Target, a putative bacterial endonuclease: MNATFYILYSNDADKYYIGHTTEPIKERLRKHLSNHDGFTAKYKDWTIIYTEEYATKELAYQRERQVKAWKSRKKIARFFFYF

Starting antibody Fv: VH: QVQLPESGPRLVKPSETLSLTCSVSGESITAGAVSYTWIRQHPGKGLEWIGNIYLNGFTDYSPSLKTRLTISIDTSKNQFYLRLNSATAADTAVYYCAREDGTEPGSPTGLRGMGVWGQGTTVTVSS VL: DIVMTQSPLSLPVTPGEPASISCRSSQSLLDSDGINYLDWYLQKPGQSPQLLIYLASNRASGVPDRFSGSGSGTYFTLKISRVEAEDVGVYYCMQSNEDPDTFGQGTKVEIK

Predicted complex (target, then binder):
């Protein structure tokens, strides 16, 4: 039922990873850090910097596509520094 | 209420480094802000965006200045900085620091633009 | 870089009358999130710039309701319904849709 839109950041890579999941977010992060073949497996310092909760997977995926379409990565940075 | 006084030498010799400090007063530099920004204005001209810095250290620089420009932050001193190497007369300007405000993480409608500006400091690059 | 073009560059006004300033961008400022990343600033004589309008149409805190912003995509307008003497200065639009942020060249509003 619930799905999470999320953003990861790695200082070592200076890159964002944007995704969604129906799993608990901490379990999803664990899989990112352990995946030998995935984009995120090259670095060990990925952290969750932002999440949004959605009622369905489809809504979370729509949000993922919207954010991936942004033409400037600073828009992501502008969002997650409010804390 | 937050204020952003700029400070630094008013006269810089050609080839030297232009160094400015923006002090954040009235609250912590880590509170309430999306980013901190440097803007300059040449004599008789309009505003020119120089670059900004986010609390995680990410910076974004004007392409025309990128090779000479460093923006940095010291949260323990509640300050952020501008360094512009190899200054020339073309760098003569009023320099402003500004804060981009925000009210709600993850929402673009929580962005408020550059709502807090310093008073500006004039830097002259001349021998 | 997105080029921001303001019109007019100089705007003499009579107090009590309306004024309008336009800003055109070389590329759309409307992004996939439905937001127009366009702000308006006023620099009064001898002062630092101050925010008037954010995200095309929202008045900043403390800005009188005689100021309004409108537009979308590549064309935006700032209107002053009844100009007051304190409204003189240079008005700038600014985009933050694509790197680097860029300002318009400014519109100087002055009493004729």
């Amino acid at each position: 039922m619930n799905a999470t839109f999320y953003i990861l950041y790695s200082n070592d890579a200076d890159k964002y990873y944007i995704g969604h999941t129906t799993e608990p977010i901490k379990e999803r992060l664990r899989k990112h850090l352990s995946n030998h073949d995935g984009f995120t497996a090259k670095y060990k310092d990925w952290t969750i910097i932002y999440t949004e909760e959605y009622a369905t997977k489809e809504l979370a995926y729509q949000r993922e596509r919207q954010v991936k379409a942004w033409k400037s990565r600073k828009k992501i940075a502008r969002f997650f520094f409010y804390f | 209420q937050v204020q952003l006084p700029e400070s630094g030498p008013r006269l810089v010799k050609p080839s030297e480094t232009l160094s400015l400090t923006c002090s954040v007063s009235g609250e912590s530099i880590t509170a309430g802000a999306v980013s901190y920004t440097w803007i300059r204005q040449h004599p008789g001209k309009g505003l020119e965006w120089i670059g900004n810095i986010y609390l995680n250290g990410f910076t974004d620089y004007s392409p025309s200045l990128k090779t000479r420009l460093t923006i940095s932050i010291d949260t323990s001193k509640n300050q952020f900085y501008l360094r512009l190497n190899s200054a020339t007369a073309a760098d003569t300007a009023v320099y402003y620091c500004a804060r981009e405000d925000g009210t709600e993480p993850g929402s673009p409608t929580g962005l408020r633009g550059m709502g807090v500006w310093g008073q500006g400091t004039t830097v002259t690059v001349s021998s | 870089d997105i080029v921001m073009t303001q019109s007019p560059l100089s705007l003499p006004v009579t107090p009590g009358e309306p004024a309008s300033i336009s800003c055109r961008s070389s590329q759309s400022l409307l992004d996939s999130d439905g937001i127009n990343y366009l702000d308006w600033y006023l620099q009064k004589p001898g002062q630092s710039p101050q925010l008037l309008i954010y995200l095309a149409s929202n008045r900043a805190s403390g800005v009188p309701d005689r100021f309004s912003g409108s537009g979308s995509g590549t064309y935006f307008t700032l209107k002053i319904s009844r100009v007051e003497a304190e409204d003189v200065g240079v008005y700038y639009c600014m985009q933050s849709n694509e790197d680097p942020d860029t300002f318009g060249q400014g519109t100087k509003v002055e009493i004729k």

The site takes in the target's helical W70, R73, K74, K75, A77, R78 and F79, its strand residues Y9, D14, Y16 and I49, and the loop residues N11, F81, Y82 and F83. Antibody residues carry a heavy-chain or light-chain label and are numbered sequentially along each chain, and unlabelled residues are the target's. All structures and binding outcomes here are computed, not measured.

The first mutant is light-chain N97P, in CDR-L3. The starting design, our first incumbent, has no reliable pose to read contacts from. After the swap, predicted affinity is level with the incumbent's, and the pose stays uncertain.

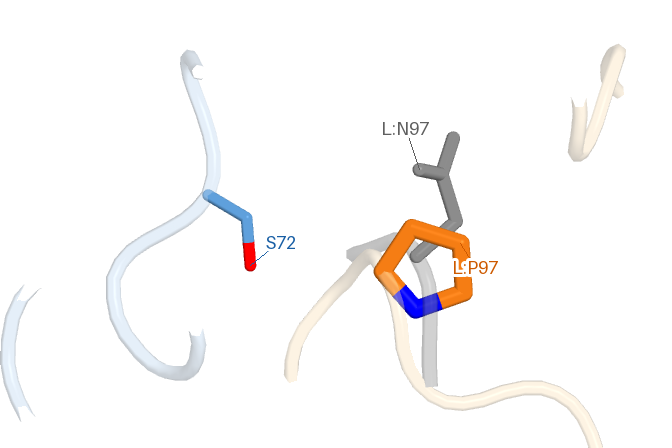
Light-chain N97P near S72, with the old side chain gray, the new one orange and the target's residues blue. Dashes in these pictures mark polar contacts in a single prediction; the discussion ignores those that don't recur across predictions.

Heavy-chain N56S+G110T alters CDR-H2 and CDR-H3, again with no known contacts. With both in place, the modelled target is engaged about as well as before. Neither new side chain holds a steady contact.

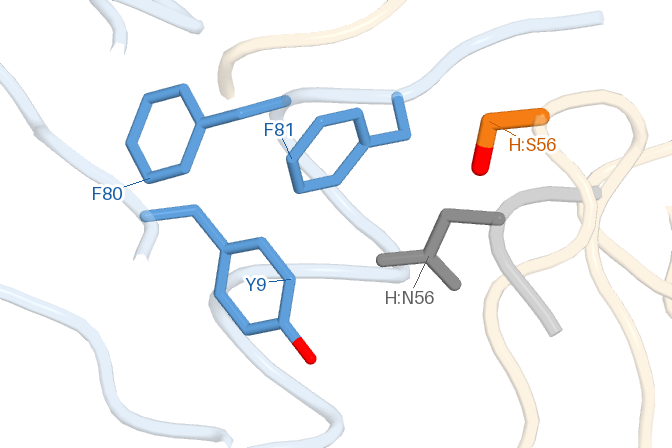
Heavy-chain N56S with Y9, F80 and F81.

Light-chain D99Q removes a charge from the still unplaced CDR-L3. It leaves predicted binding about unchanged, and the glutamine finds no lasting partner.

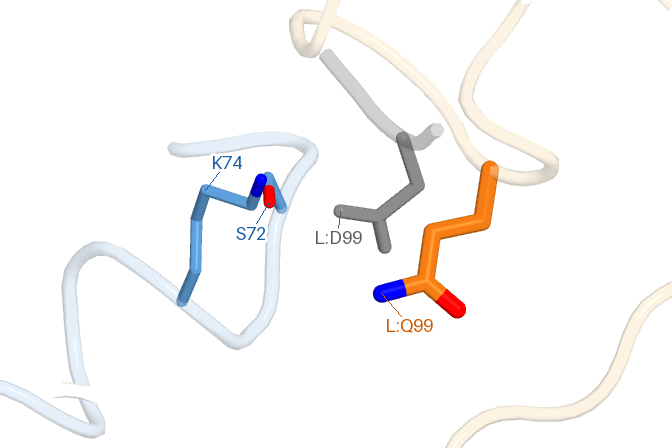
Light-chain D99Q with S72 and K74.

Light-chain D33E lengthens an acid in CDR-L1, also without a defined contact. The swap likely favors complex formation, and this mutant becomes the incumbent. The glutamate hydrogen-bonds to Q66 and W70 and rests against Q66, though a newly settled pose need not depend on those contacts.

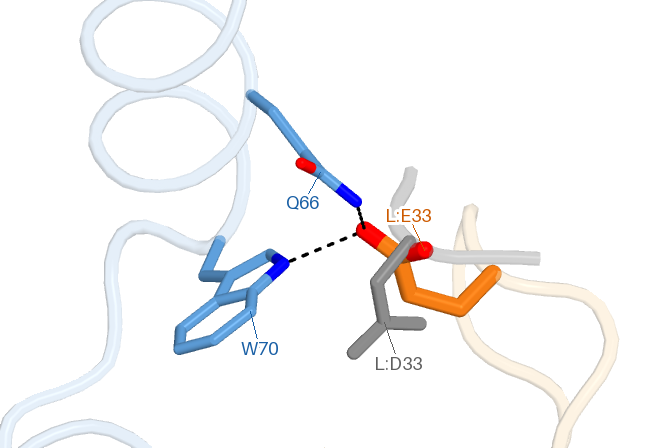
Light-chain D33E with Q66 and W70.

Light-chain E33M replaces that partner of Q66 and W70 with a nonpolar side chain. Carrying it, the binder is predicted to bind like the incumbent. Methionine lies against W70 and F79, so packing may substitute for the hydrogen bonds. The glutamate stays.

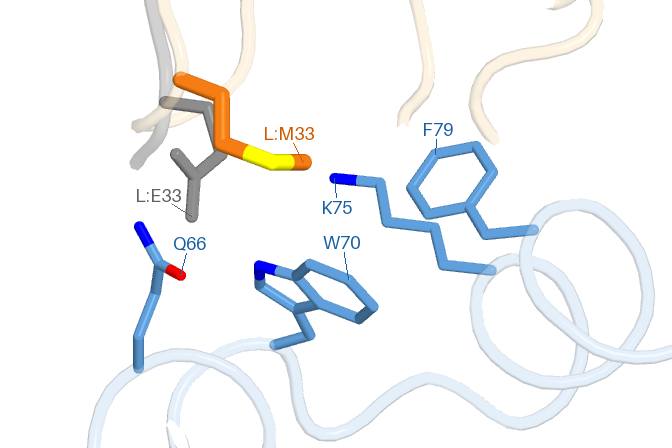
Light-chain E33M with Q66, W70, K75 and F79.

Heavy-chain N56F changes a CDR-H2 residue that now touches F81. After the swap, the binder shows a predicted gain in affinity, and we keep it. The ring meets Y9, I49 and F81. Heavy-chain L55 gains a backbone hydrogen bond with F81 and heavy-chain F58 also reaches F81, while light-chain Y37 leaves F79. A large nonpolar side chain probably covers this hydrophobic patch better than a small polar one.

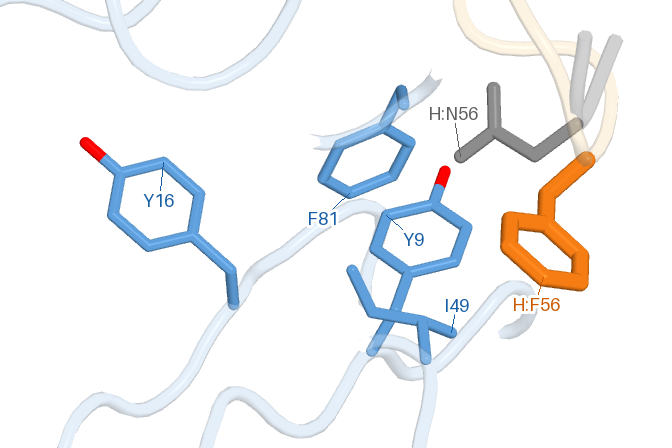
Heavy-chain N56F with Y9, Y16, I49 and F81.

Heavy-chain P105K replaces a CDR-H3 proline lying against Y50 and Y82. With lysine in place, the target is engaged about equally well in the model, so the incumbent stands. Both contacts survive, perhaps through lysine's aliphatic stem, and heavy-chain T30 settles against F83.

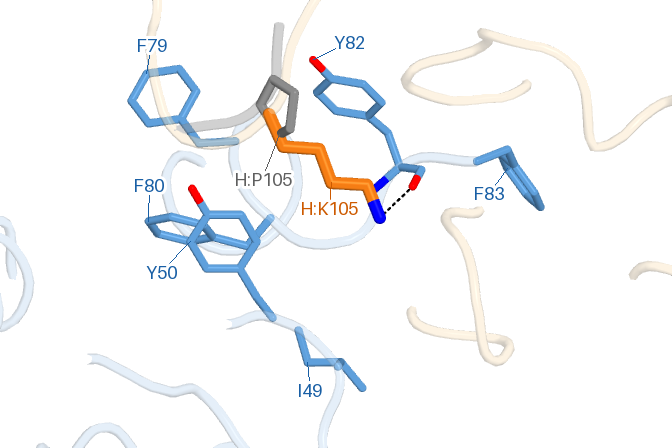
Heavy-chain P105K with Y50, Y82 and neighboring target residues.

Heavy-chain T30L+F58I changes a CDR-H1 threonine that grazes F83 and a CDR-H2 ring touching Y9, R73, A77 and F81. The pair weakens predicted binding and is dropped. The leucine packs against F83, but the isoleucine keeps only Y9 and F81. Heavy-chain A33 loses its packing with F83, while light-chain Y37 picks up K75 and F79. Losing the ring's reach to the helix is a plausible cause, but the swaps are not separated.

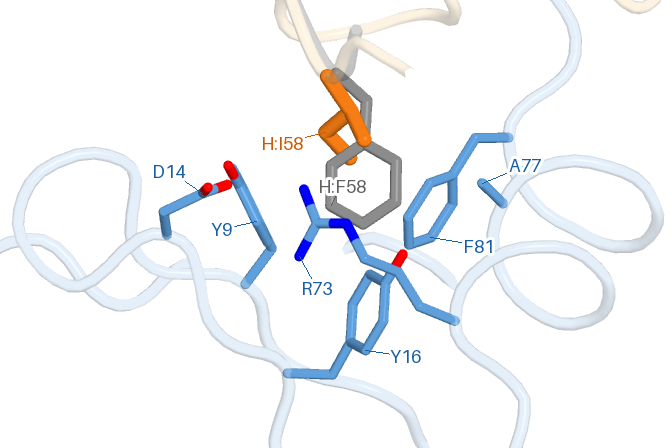
Heavy-chain F58I with Y9, R73, A77 and F81.

Heavy-chain Y36W enlarges a CDR-H1 residue that contacts F83. It likely disfavors complex formation and is not kept. Tryptophan has no steady contact, heavy-chain A33 and Y54 lose their packing with F83 and R78 respectively, and the heavy-chain L55 backbone bond to F81 goes. New contacts with D14 and K75 evidently do not compensate. The indole may be too bulky to let the target's tail seat.

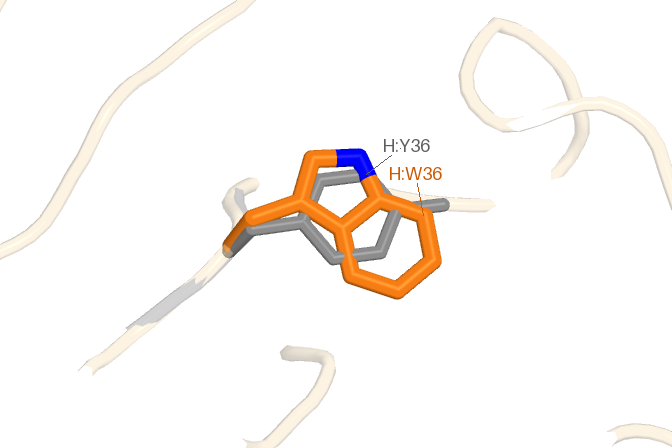
Heavy-chain Y36W, with no target residue close enough to draw.

Light-chain E33T shortens the residue hydrogen-bonded to W70. Carrying threonine, the binder is expected to bind like the incumbent, which stays. The new residue only brushes W70, light-chain Y37 regains F79, and heavy-chain P105 leaves Y50. Since methionine and threonine both serve, the contacts do not explain the earlier gain over aspartate.

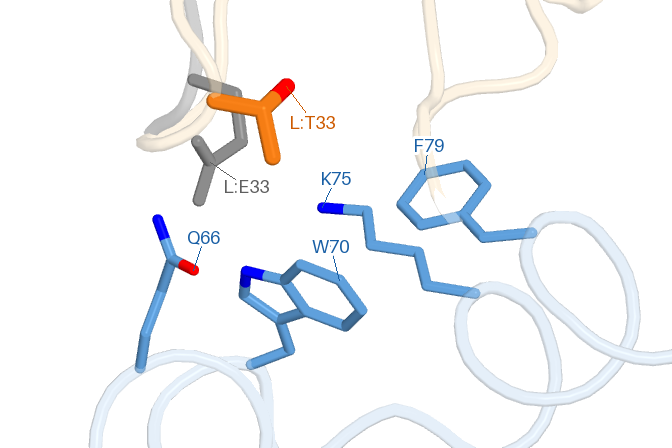
Light-chain E33T with Q66, W70, K75 and F79.

Heavy-chain F58E puts an acid in place of the ring between Y9, R73, A77 and F81. After this swap, predicted affinity falls far below the incumbent's, and the mutant is discarded. No reliable pose remains. Even with R73 nearby, a carboxylate seems a poor fit for this largely nonpolar spot.

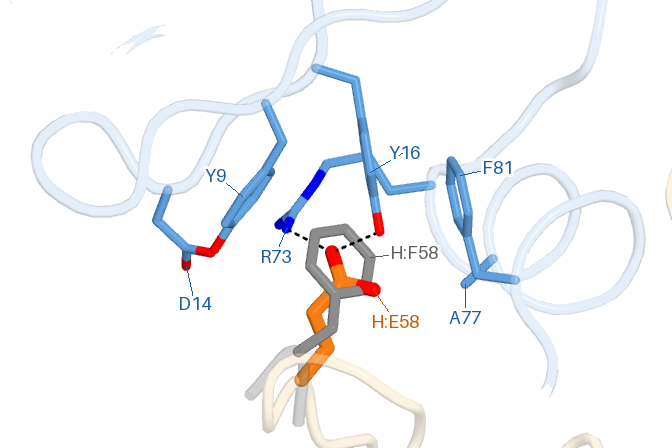
Heavy-chain F58E with Y9, R73, A77 and F81.

Heavy-chain G106V adds a side chain to a CDR-H3 glycine whose backbone hydrogen-bonds to R63 and to the backbone of F79. With valine in place, the modelled target is engaged far better, making this the incumbent. The valine trades those bonds for packing against F79 and Y82, and heavy-chain D60 forms a salt bridge with R73. Heavy-chain V34 and E104 lose contacts with Y82, as heavy-chain P105 does with Y50. Burying nonpolar surface against the aromatic rings probably outweighs these losses.

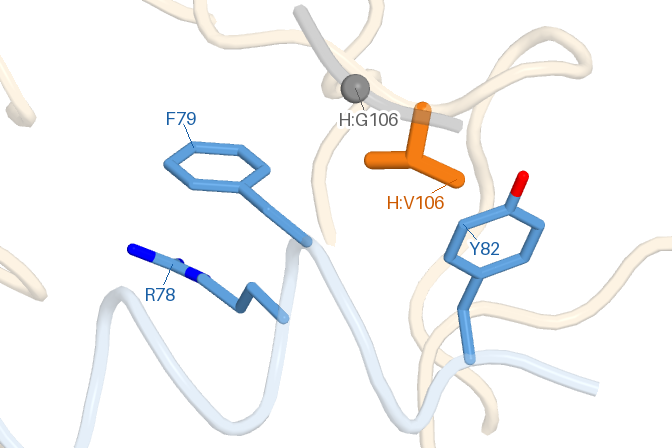
Heavy-chain G106V with R78, F79 and Y82.

Heavy-chain A33G trims a CDR-H1 alanine that both packs against F83 and hydrogen-bonds to its backbone. The swap greatly weakens predicted binding and is set aside. The backbone bond survives, but the packing goes. Heavy-chain D60 shifts from R73 to K74, L111 in that chain moves from F79 to Y82, and heavy-chain V34 leaves R78. The methyl group may fix the tail's position, and glycine may also loosen the loop.

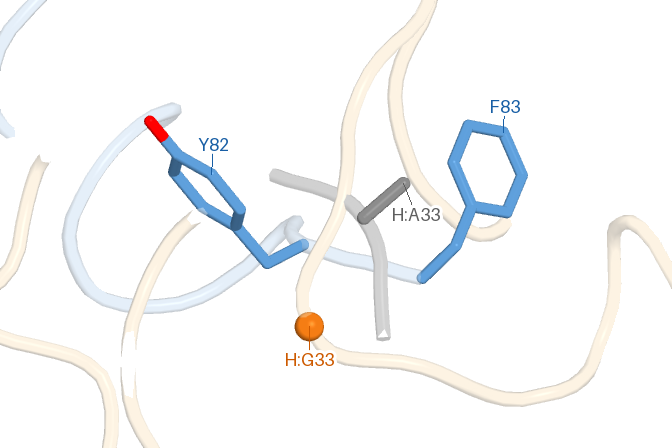
Heavy-chain A33G with Y82 and F83.

Heavy-chain L55R+T59S changes two CDR-H2 residues. The leucine lies along F81, Y82 and F83 with a backbone bond to F81, and the threonine's backbone bonds to R73. The pair likely favors complex formation and joins the incumbent. Both positions keep their contacts, while heavy-chain V34 regains Y82 and heavy-chain F56 loses Y9. Arginine can lie along aromatic rings, but the contacts do not explain the gain, and neither swap can be credited alone.

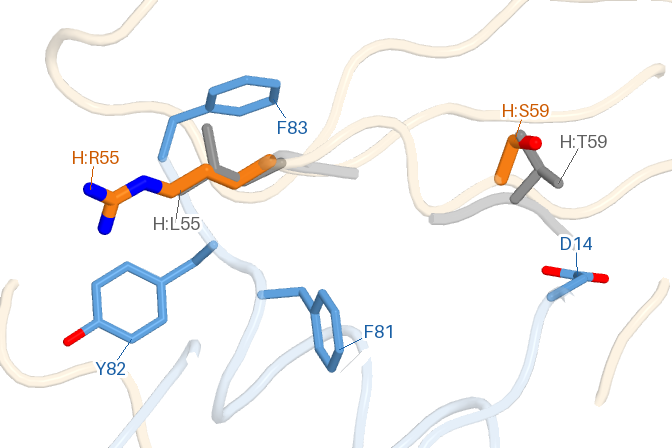
Heavy-chain L55R+T59S with D14, F81, Y82 and F83.

Heavy-chain Y36L puts a smaller side chain where tyrosine meets F83. Carrying leucine, the binder is predicted to bind like the incumbent, so tyrosine stays. The F83 contact persists. Set beside the tryptophan result, this suggests that fit matters more here than aromaticity.

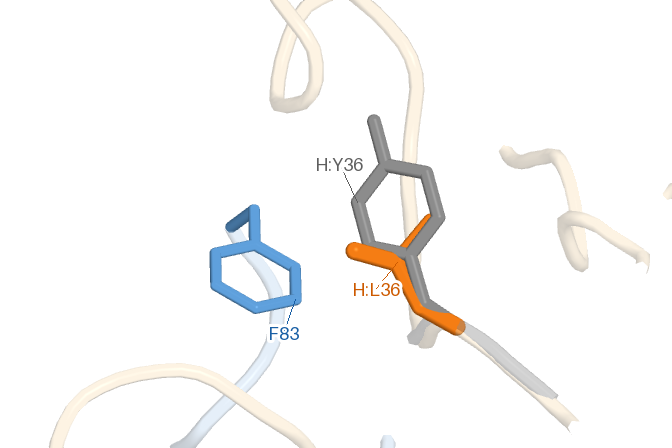
Heavy-chain Y36L with F83.

Heavy-chain E104Y replaces a CDR-H3 acid resting against Y82. After the swap, computed affinity is on par with the incumbent's, and we do not adopt it. Tyrosine touches the same residue and heavy-chain F56 recovers Y9, so the charge appears dispensable.

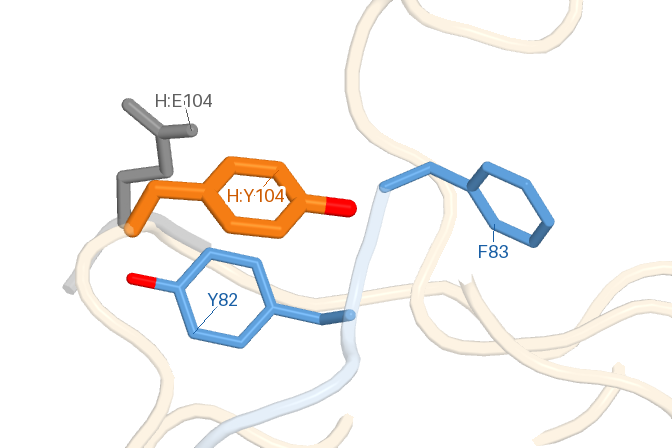
Heavy-chain E104Y with Y82 and F83.

Heavy-chain G57D changes a CDR-H2 glycine that skims Y9 and N11. With aspartate in place, predicted engagement is about the same, and the incumbent holds. The contacts remain marginal, as expected at the edge of an interface.

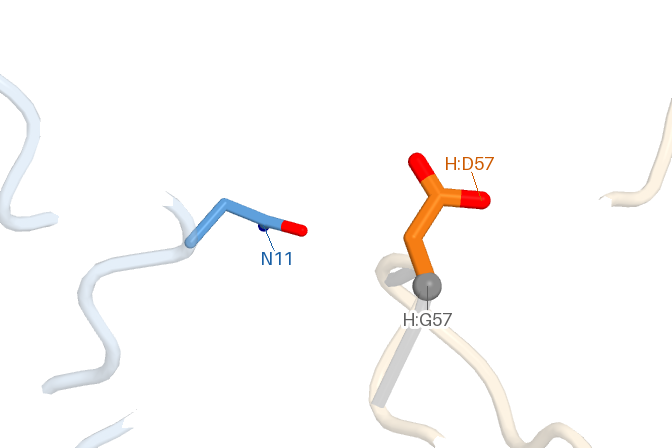
Heavy-chain G57D with N11.

Heavy-chain Y36L+T109S revisits the F83 contact and changes a CDR-H3 threonine with no stable partner. The pair leaves predicted binding essentially unchanged and is not carried forward. Leucine again meets F83, serine finds no partner, and light-chain D99 comes to rest against K74.

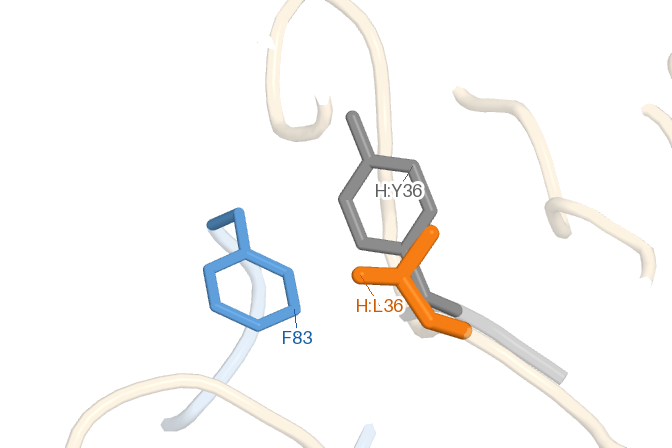
Heavy-chain Y36L with F83.

The best design carries light-chain D33E and heavy-chain L55R+N56F+T59S+G106V. It has a confidently modelled interface and is predicted to bind far better than the start.

Final sequence: VH: QVQLPESGPRLVKPSETLSLTCSVSGESITAGAVSYTWIRQHPGKGLEWIGNIYRFGFSDYSPSLKTRLTISIDTSKNQFYLRLNSATAADTAVYYCAREDGTEPVSPTGLRGMGVWGQGTTVTVSS VL: DIVMTQSPLSLPVTPGEPASISCRSSQSLLDSEGINYLDWYLQKPGQSPQLLIYLASNRASGVPDRFSGSGSGTYFTLKISRVEAEDVGVYYCMQSNEDPDTFGQGTKVEIK

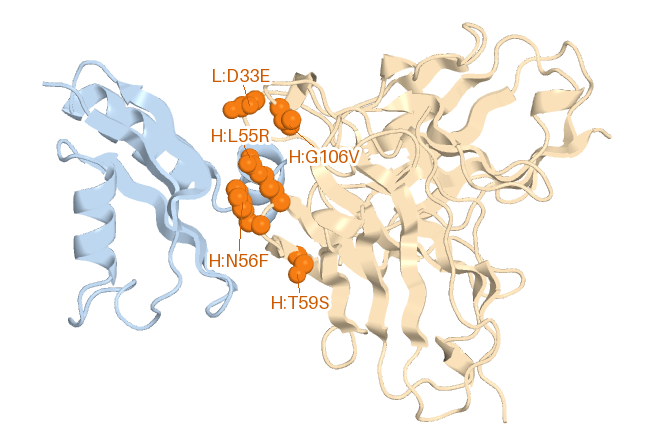
The final complex, with the target pale blue, the binder pale orange and side chains that differ from the start as orange spheres.

The predictions favor a binder that wraps the target's aromatic tail, from F79 to F83, in close-fitting side chains. They favor phenylalanine at heavy-chain 56 against I49 and F81, and at heavy-chain 58 among Y9, Y16, R73, A77 and F81. Heavy-chain 106 does well with a small branched hydrophobe against F79 and Y82, heavy-chain 33 with alanine against F83, and heavy-chain 36 with tyrosine or leucine. Heavy-chain R55, favored together with S59, lies along the tail, and the backbones of heavy-chain 33 and 55 hydrogen-bond to it.

The basic helix is met by acids: heavy-chain D60 with R73, heavy-chain E100 with R78, light-chain D99 and D101 with K74, and light-chain D31 with K75. These salt bridges appear in the final model but are not individually tested in that pose. Light-chain 33 accepts glutamate, methionine or threonine, and heavy-chain 57, 104, 105 and 109 tolerate the swaps tried.

The predictions argue most strongly against an acid at heavy-chain 58 and glycine at heavy-chain 33, and also against tryptophan at heavy-chain 36 and the heavy-chain T30L+F58I pair.